The target was the sulfurtransferase TusC from Kushneria.

Target sequence: MESKSILVVVRHPPHGSSWVREGLETALVGAALGQPPNLLFSGDGILALLAHQQRGALGQKGSAAMLEGLSLYDIEPLWYDRHSLEARGLDASQLIPGCQQASTADMIARHDVVMSF

Starting minibinder sequence: MTLDEFLELLKEKGYEGKAEEFEKVIKKRMGSSDYPEYEDRISIKAHILLFALINDIEVDDEELRRYISREFSDGKIVIDLDAAR

Predicted structure:
Amino acid sequence: MESKSILVVVRHPPHGSSWVREGLETALVGAALGQPPNLLFSGDGILALLAHQQRGALGQKGSAAMLEGLSLYDIEPLWYDRHSLEARGLDASQLIPGCQQASTADMIARHDVVMSF
Amino acid sequence: MTLDEFLELLKEKGYEGKAEEFEKVIKKRMGSSDYPEYEDRISIKAHILLFALINDIEVDDEELRRYISREFSDGKIVIDLDAAR
């Protein structure tokens, strides 16, 4: 039985909802089942990767710690959509360590299962 | 479909060992969650779909099918958890 390649895409911002946390937890479940997915942040989801996120913002508690620990579960690098970053006036130096740019279209094309949050 | 319903389905299909594995993984995540009711979260649907797809287990469930935005003849599947359903 051939294994499936899994991509988790996070498109929603870290504030005002639980979408980022739900996506990260799903990625961790995949890793726990022996198939760590690739994790891609696109659209407003890239805001979750900002290094200067303040502790205590609603809906963000614990997410920064989750992100920094993902490599221990073989979820690495943290992929982000370059165009989404540029459209928001941000640059790669503002992101937490371990991020790598990707094309969202290319990532989606390369995976058997894509789960978007 | 609830977590309990999915676990029972796995046992009915002969996947008892996988059902135990999945339950163990999910209970660990439930204990780390800040949310009071796991069954109300979108992630339970995502976890069920993920497990089923990894193990090639067919799940005939109306609610879960609504999250599948595309299925391709080569087996590629795109799931959109924000499908407004």
């Amino acid at each position: 039985m051939e294994s499936k390649s899994i991509l988790v895409v996070v498109r929603h911002p870290p504030h005002g909802s639980s979408w980022v946390r739900e996506g990260l937890e799903t990625a961790l479940v995949g890793a726990a089942l022996g198939q760590p997915p690739n994790l891609l942040f696109s659209g407003d989801g890239i805001l979750a990767l900002l290094a200067h996120q303040q502790r205590g913002a609603l809906g963000q508690k614990g997410s920064a710690a989750m992100l920094e620990g993902l490599s221990l579960y073989d979820i690495e690098p943290l992929w982000y959509d370059r165009h989404s970053l540029e459209a928001r006036g941000l640059d790669a130096s503002q992101l937490i360590p371990g991020c790598q740019q990707a094309s969202t279209a290319d990532m989606i094309a390369r995976h058997d299962v894509v789960m978007s949050f | 479909m609830t977590l309990d319903e999915f676990l029972e389905l796995l046992k009915e299909k002969g996947y008892e060992g996988k059902a135990e594995e999945f339950e163990k993984v999910i209970k660990k995540r439930m204990g780390s969650s800040d949310y009071p009711e796991y069954e109300d979260r979108i992630s339970i649907k995502a976890h069920i779909l993920l497990f089923a797809l990894i193990n090639d287990i067919e799940v005939d469930d109306e609610e879960l099918r609504r999250y599948i935005s595309r299925e391709f003849s080569d087996g590629k599947i795109v799931i959109d958890l924000d499908a407004a359903r």

All structures and binding effects here are computed predictions that only experiments could confirm.

## Step 1

The binder received isoleucine in place of Val25, phenylalanine in place of Tyr35, alanine in place of Leu53 and methionine in place of Leu81. Predicted affinity increased, and this design became the parent, the base for further substitutions.

The smaller Ala53 still reached target Val113. Met81, like leucine, lay against target Trp19, Met115 and Phe117 and kept a backbone hydrogen bond to Ser116. Ile25 and Phe35 gave up contacts with target Val29 and Arg21, respectively, so the contacts offered no clear reason for the gain.

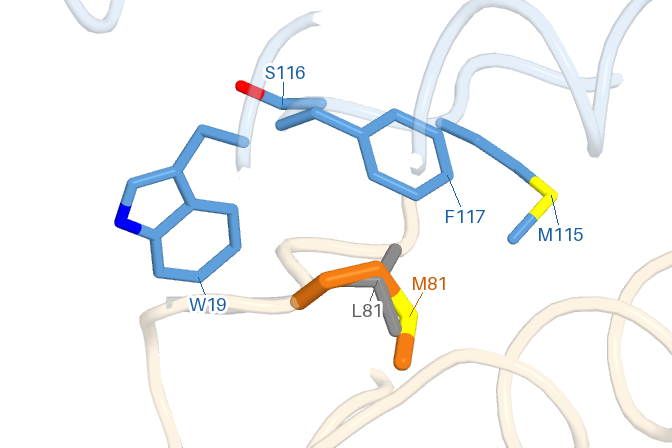
Methionine in place of Leu81 near target Trp19, Met115 and Phe117, with the old side chain gray, the new one orange and target residues blue. Dashes in these pictures mark polar contacts in a single prediction; a bond that most other predictions lack is treated as absent in the text.

## Step 2

Leucine in place of Glu21, lysine in place of Ile54 and proline in place of Lys76 were predicted to weaken binding greatly, so the parent stayed.

Lys76 had hydrogen-bonded to the target backbone at Ile108 and His111, whereas proline only rested against target Val114. Proline cannot donate those bonds and fits poorly in a strand, making it a likely culprit. Lys54 also brought a charge near the target's nonpolar Ile6.

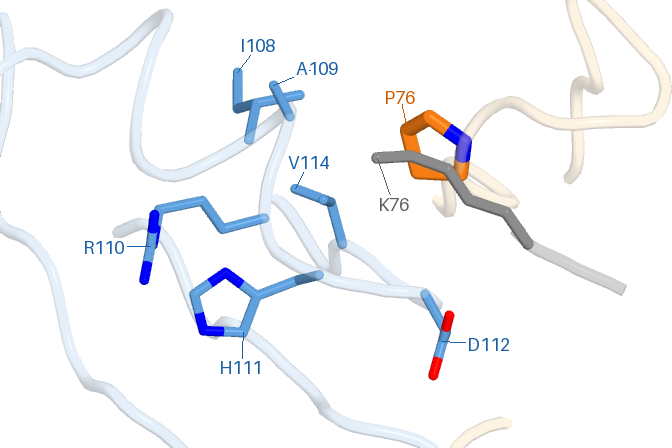
Proline in place of Lys76, with target Ile108, His111, Asp112 and Val114.

## Step 3

With alanine in place of Leu49, tyrosine in place of Phe51 and valine in place of Ala53, predicted affinity was essentially unchanged. The parent was kept.

Tyr51 preserved the contact with target Leu33, as Val53 did with target Val113. Leu49 had only grazed target Met115, so shortening it probably sacrificed little.

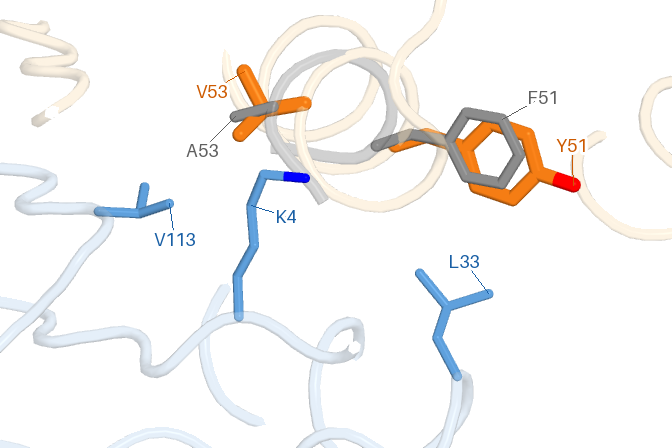
Valine in place of Ala53 and tyrosine in place of Phe51, with target Lys4, Leu33 and Val113.

## Step 4

Next came glutamine in place of Leu50, valine in place of Ile77 and glutamate in place of Asp80. Predicted affinity decreased sharply, and the set was dropped.

Leu50 had nestled among target Ile6, Thr26, Val29 and Met115. Glutamine lost Ile6 and hydrogen-bonded to the Thr26 backbone. The binder shifted, with position 77 losing its backbone bonds to the target and position 80 its salt bridge to target Arg11. A polar amide in that largely nonpolar patch may have driven the disruption.

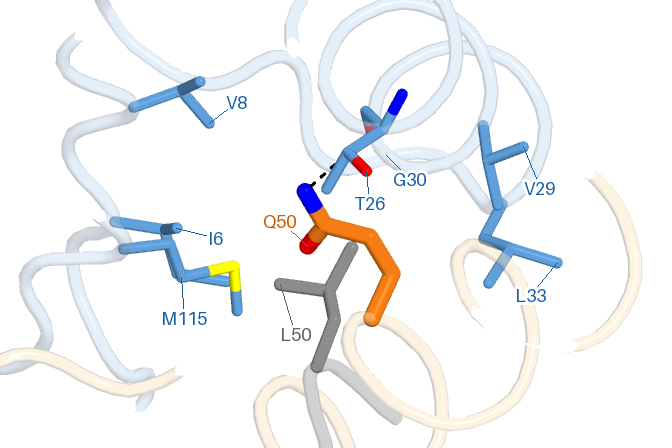
Glutamine in place of Leu50, among target Ile6, Thr26, Val29 and Met115.

## Step 5

Proline in place of Glu21, glutamine in place of Ile26, alanine in place of Ser43 and valine in place of Ala46 decreased predicted affinity and were discarded.

Ala43 could not make serine's hydrogen bond to target Glu22. Val46 kept target Phe117 and added Thr26, but both valine and proline suit helices poorly, which may have outweighed the extra contact.

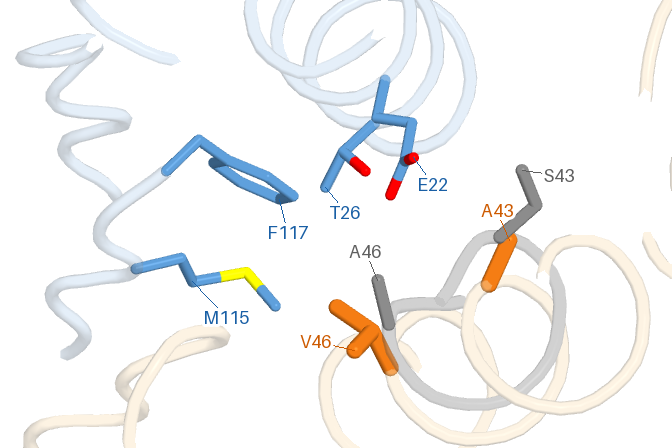
Valine in place of Ala46 and alanine in place of Ser43, near target Glu22, Thr26 and Phe117.

## Step 6

This step put histidine in place of Ile54 and prolines in place of Gly75 and Asp82. Binding was predicted to weaken substantially, and the parent stood.

Asp82 had hydrogen-bonded to target His12 and touched Trp19, but Pro82 sat by target His111 and Asp112. The whole binder had docked differently, perhaps because the prolines distorted its strand region, so the new bond from His54 to target Gln35 said little about the original arrangement.

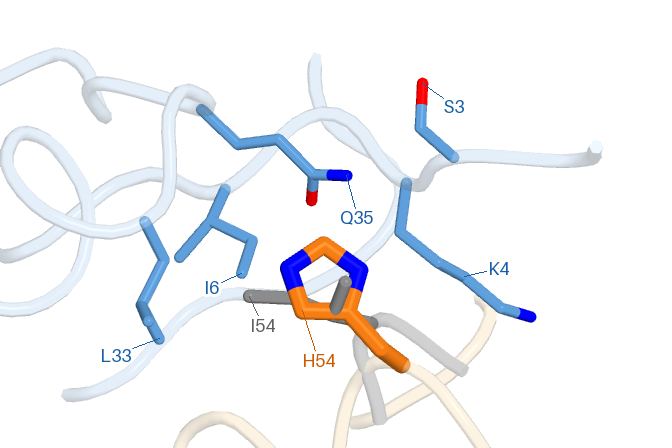
Histidine in place of Ile54, with target Lys4, Ile6 and Gln35.

## Step 7

Histidine in place of Arg41, methionine in place of Leu50 and alanine in place of Lys76 brought a large decrease in predicted affinity. None was retained.

Position 41 made no lasting target contact either way, and Met50 traded target Val29 for Gly30. Ala76 lost the hydrogen bonds to target Ile108 and His111. As in step 2, this suggested that the lysine mattered, though it was never changed alone.

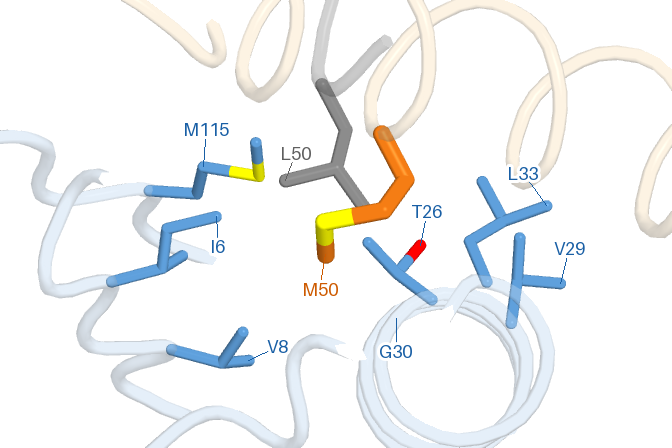
Methionine in place of Leu50, among target Ile6, Val29, Gly30 and Met115.

## Step 8

Leucine in place of Ile25, tryptophan in place of Ile54 and threonine in place of Asp82 were predicted to weaken binding and were set aside.

Leu25 kept target Ala32 and Leu33. The bulky Trp54 left target Ile6 for Lys4 and Gln35, while Thr82 lost the hydrogen bond to target His12. Either loss could have contributed.

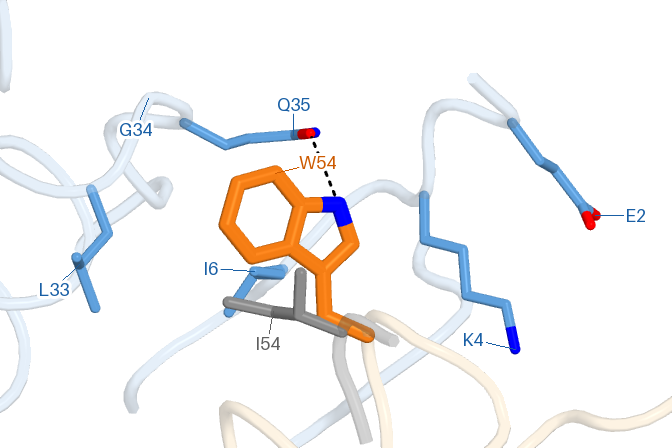
Tryptophan in place of Ile54, near target Lys4, Ile6 and Gln35.

## Step 9

With proline in place of Asp40 and leucines in place of Ala53 and Met81, predicted affinity decreased, leaving the parent unchanged.

The leucines reversed half of step 1 while touching the same target residues as Ala53 and Met81. Pro40 removed a salt bridge to target Arg21 and may have disturbed its own helix, but its effect could not be separated from the reversals.

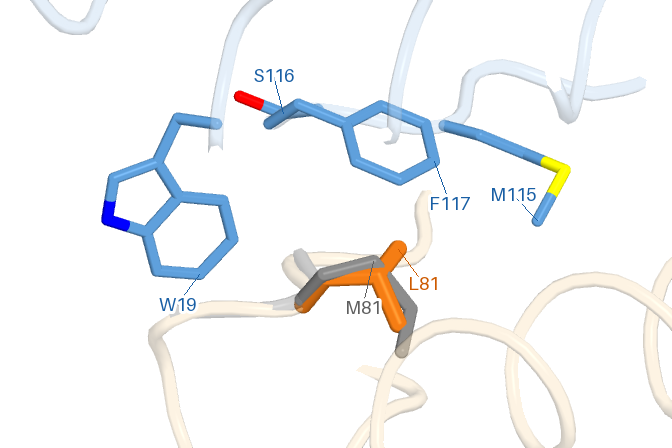
Leucine in place of Met81, with target Trp19, Met115 and Phe117.

## Step 10

The binder took valine in place of Ile25 and lysines in place of Arg29 and Asp80. Predicted affinity barely moved, and the parent remained.

Val25 still met target Ala32 and Leu33, and Lys29 preserved the salt bridge to target Glu25. Lys80 gave up the bridge to target Arg11, suggesting that this pairing was dispensable.

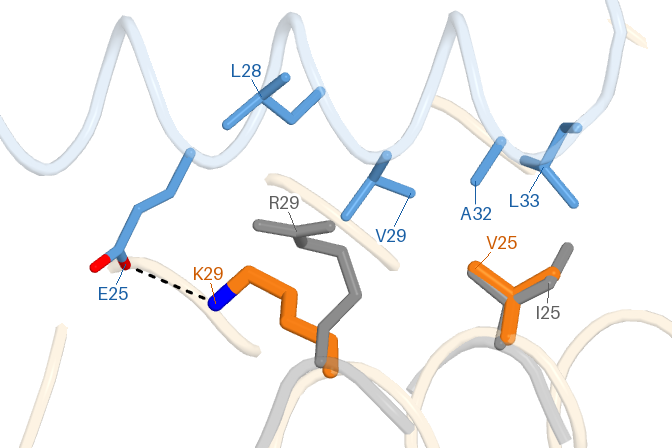
Lysine in place of Arg29 and valine in place of Ile25, with target Glu25, Val29, Ala32 and Leu33.

## Step 11

Glutamate in place of Arg29, valine in place of Ile42 and leucine in place of Val78 left predicted affinity about level and were not adopted.

Val42 and Leu78 maintained contact with target Glu22 and Val114, respectively. Glu29 still touched target Val29 but lost Leu28 and the salt bridge to Glu25. That bridge apparently added little, as often happens when water competes for charged groups.

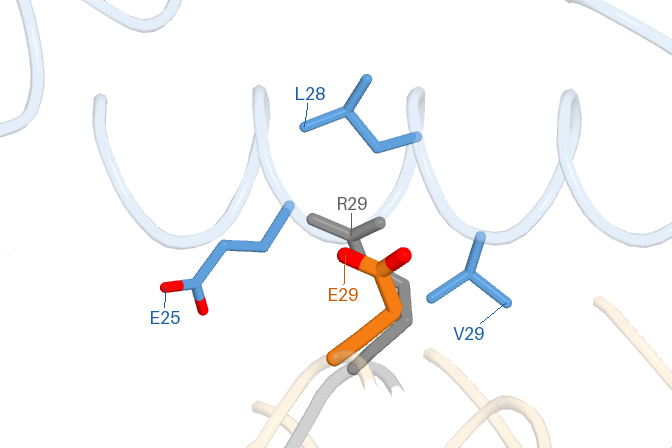
Glutamate in place of Arg29, near target Glu25, Leu28 and Val29.

## Step 12

This step combined lysine in place of Ser43, valine in place of Ala46 and methionine in place of Ile79. It was predicted to weaken binding and went no further.

Met79 kept the backbone bonds to target Val114 and Ser116. Lys43 exchanged a hydrogen bond to target Glu22 for contact with Glu25, although step 11 had lost that bond without apparent cost. Val46 again reached target Thr26, possibly crowding a spot suited to alanine.

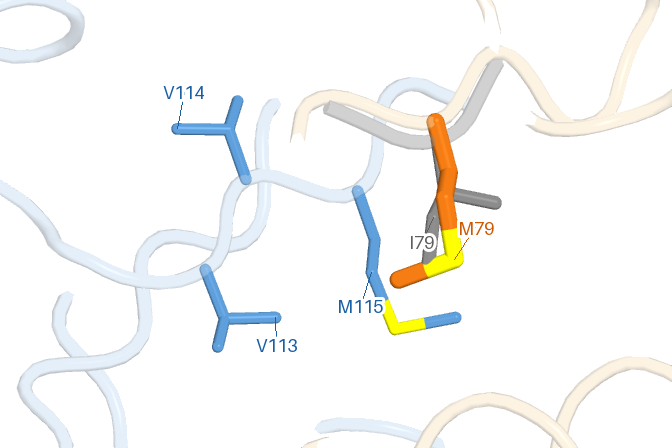
Methionine in place of Ile79, beside target Val113, Val114 and Met115.

## Step 13

Lysine in place of Glu21, histidine in place of Ile42 and methionine in place of Phe51 were predicted to strengthen binding. All three entered the new parent.

Ile42 had simply touched target Glu22. Histidine hydrogen-bonded to it, as binder Ser43 let go, and also reached target Trp19. A polar ring plausibly suited this pair of acidic and aromatic neighbours. Met51 stayed on target Leu33, now joined by binder Phe22, and may also have helped, while Lys21 only brushed the target.

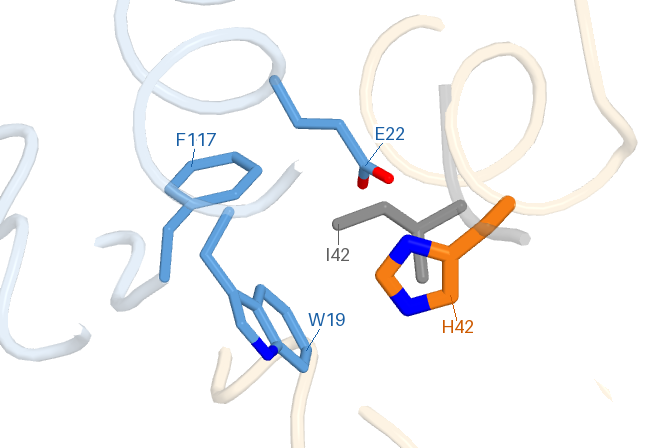
Histidine in place of Ile42, with target Trp19, Glu22 and Phe117.

## Step 14

With leucine in place of Tyr15, arginine in place of Asp40 and valine in place of Ile77, predicted affinity increased. This design became the parent.

Neither Leu15 nor Arg40 held a target contact, but losing Asp40 removed a negative charge near target Glu22, which may have eased repulsion. Nearby, binder Asp34 gained a salt bridge to target Arg21, and binder Phe35 settled against target Ser18 and Glu22. Val77 kept the backbone bonds to target Asp112 and Val114, so valine alone probably did not explain step 4.

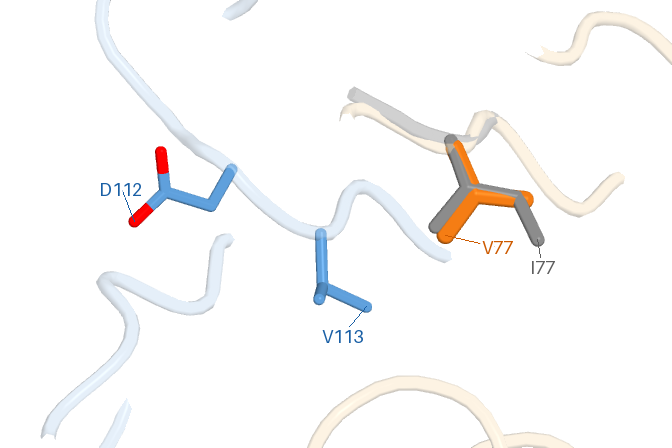
Valine in place of Ile77, beside target Asp112 and Val113.

## Step 15

The substitutions were methionine in place of Lys21, asparagine in place of Phe22 and tyrosines in place of Asp34 and Phe35. Predicted affinity decreased steeply, so the parent was retained.

Met21 gained contact with target Leu33, but Asn22 nearly lost it. Tyr34 forfeited the salt bridge to target Arg21, and Tyr35 kept Arg21 while losing target Ser18, Glu22 and Glu25. Undoing these recently gained contacts was the likely cost.

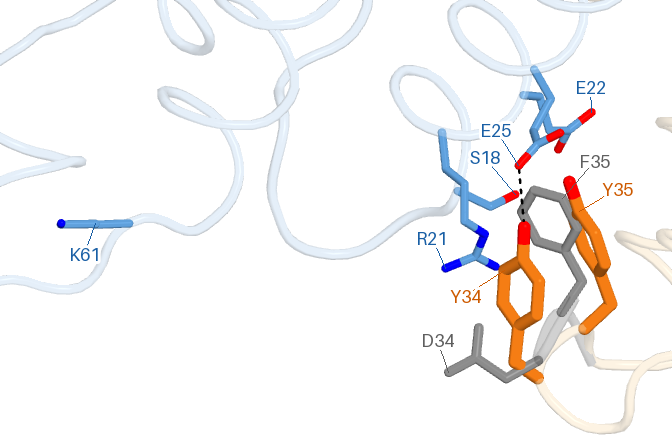
Tyrosines in place of Asp34 and Phe35, near target Ser18, Arg21, Glu22 and Glu25.

## Step 16

Alanine in place of Arg29, arginine in place of Phe35 and tyrosine in place of Met81 were predicted to weaken binding greatly and were dropped.

Ala29 no longer reached the target. Arg35 paired with target Glu25, but sacrificed the ring's broad contact and put a positive charge beside target Arg21, whose bridge to binder Asp34 disappeared. Tyr81 swapped target Met115 for Trp19. Several of these changes may have added up.

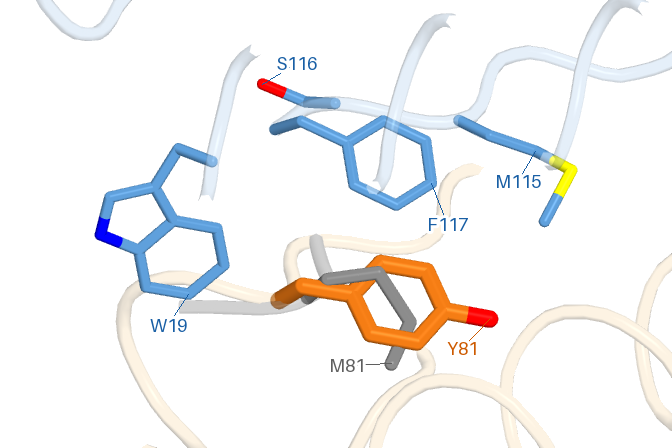
Tyrosine in place of Met81, with target Trp19, Met115 and Phe117.

## Step 17

The binder received leucine in place of Lys18, arginine in place of Phe22, phenylalanine in place of Arg29 and lysine in place of Val77. Predicted affinity decreased, and the parent stayed.

Leu18 picked up target Leu33 as Arg22 moved to target Val29. Phe29 lost the bridge to target Glu25 but reached Met66 and Tyr73. Lys77 kept its backbone bonds yet lost contact with target Val113. Putting charges at two nonpolar contact positions may have outweighed the gains.

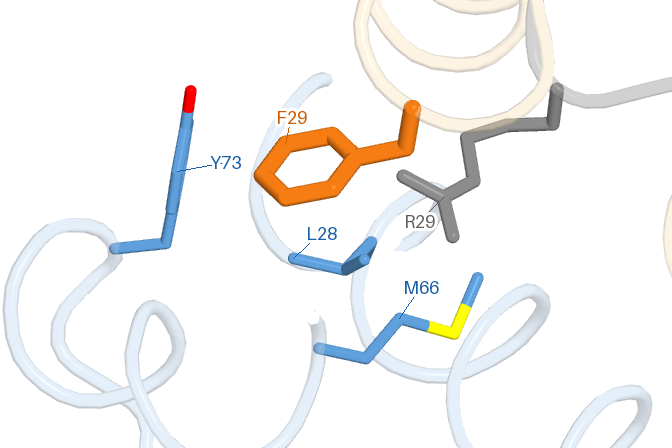
Phenylalanine in place of Arg29 near target Leu28, Met66 and Tyr73, with the old binder overlaid on the new pose.

## Step 18

Methionine in place of His42, threonine in place of Met51 and aspartate in place of Ala53 sharply decreased predicted affinity and were discarded.

Met42 lost target Trp19 and the hydrogen bond to Glu22, and the short Thr51 scarcely reached target Leu33. Asp53 formed a salt bridge with target Lys4 but left Val113. The new charge pair apparently could not repay those losses.

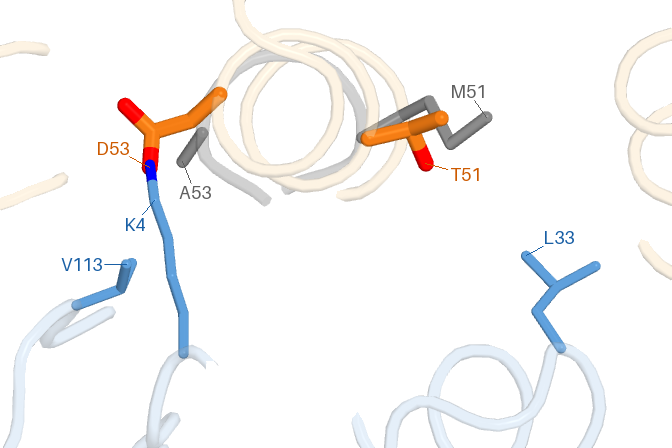
Aspartate in place of Ala53 and threonine in place of Met51, with target Lys4, Leu33 and Val113.

## Step 19

Methionine in place of Lys18, asparagine in place of Val77 and threonines in place of Met51 and Asp82 were predicted to weaken binding substantially. The parent was kept.

Met18 grazed target Leu33, and Thr51 still touched it. Asn77 lost target Val113 and both backbone bonds, perhaps because asparagine is polar and a poor strand former. Thr82 added target Phe117, but lost His12 and made a hydrogen bond to Arg11 where aspartate had made a salt bridge.

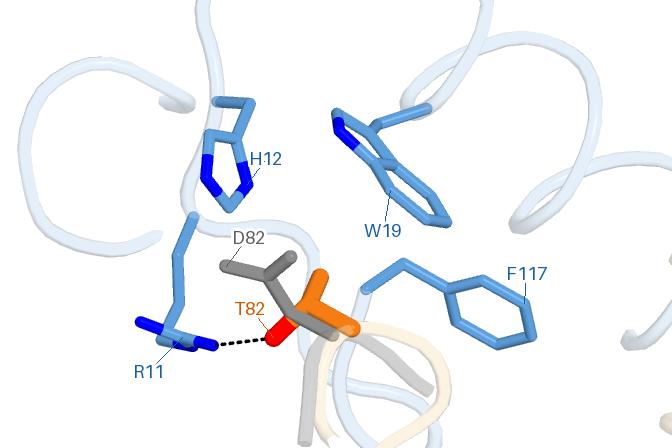
Threonine in place of Asp82, among target Arg11, His12, Trp19 and Phe117.

## What the predictions favored

The best design came from step 14 and carried the substitutions of steps 1, 13 and 14. Its predicted affinity was far higher than the starting binder's, and its interface was modelled with confidence.

Final sequence: MTLDEFLELLKEKGLEGKAEKFEKIIKKRMGSSDFPEYERRHSIKAHILLMAAINDIEVDDEELRRYISREFSDGKVVIDMDAAR

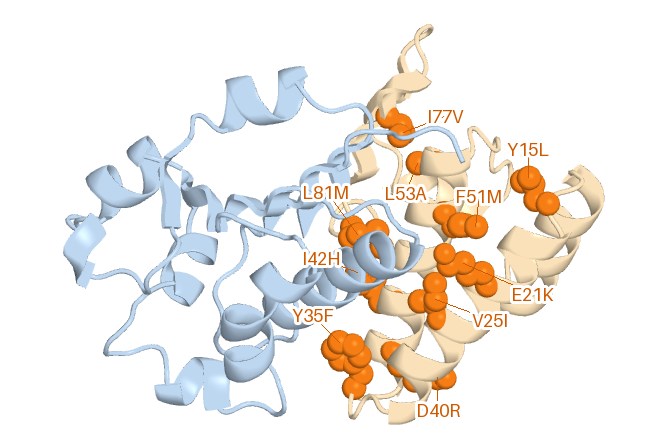
The final complex, with the target pale blue, the binder pale orange and side chains that differ from the start as orange spheres.

Because substitutions always came in groups, the preferences at single positions are inferences. The predictions favored a binder that paired its backbone with target Asp112, Val114 and Ser116 through positions 77, 79 and 81. These carried nonpolar side chains: valine or isoleucine at 77, isoleucine at 79 and methionine at 81. On either side, binder Lys76 bonded to the target backbone, and binder Asp82 engaged target Arg11 and His12.

On the binder's helices, they favored nonpolar cover for target Ile6, Val29, Leu33 and Met115, supplied by Phe22, Ile25, Leu50, Ile54 and a methionine or aromatic residue at 51, with small side chains at 46 and 53. The target's more polar stretch from Ser18 to Glu25 was best matched by binder Asp34, Phe35 and His42, with no negative charge at 40.

Salt bridges from binder positions 29 and 80 looked optional. The changes to avoid, by these predictions, were prolines in or beside the pairing strand, removal of Lys76, and polar or charged replacements for the nonpolar binder residues at 22, 35, 50, 53, 54 and 77.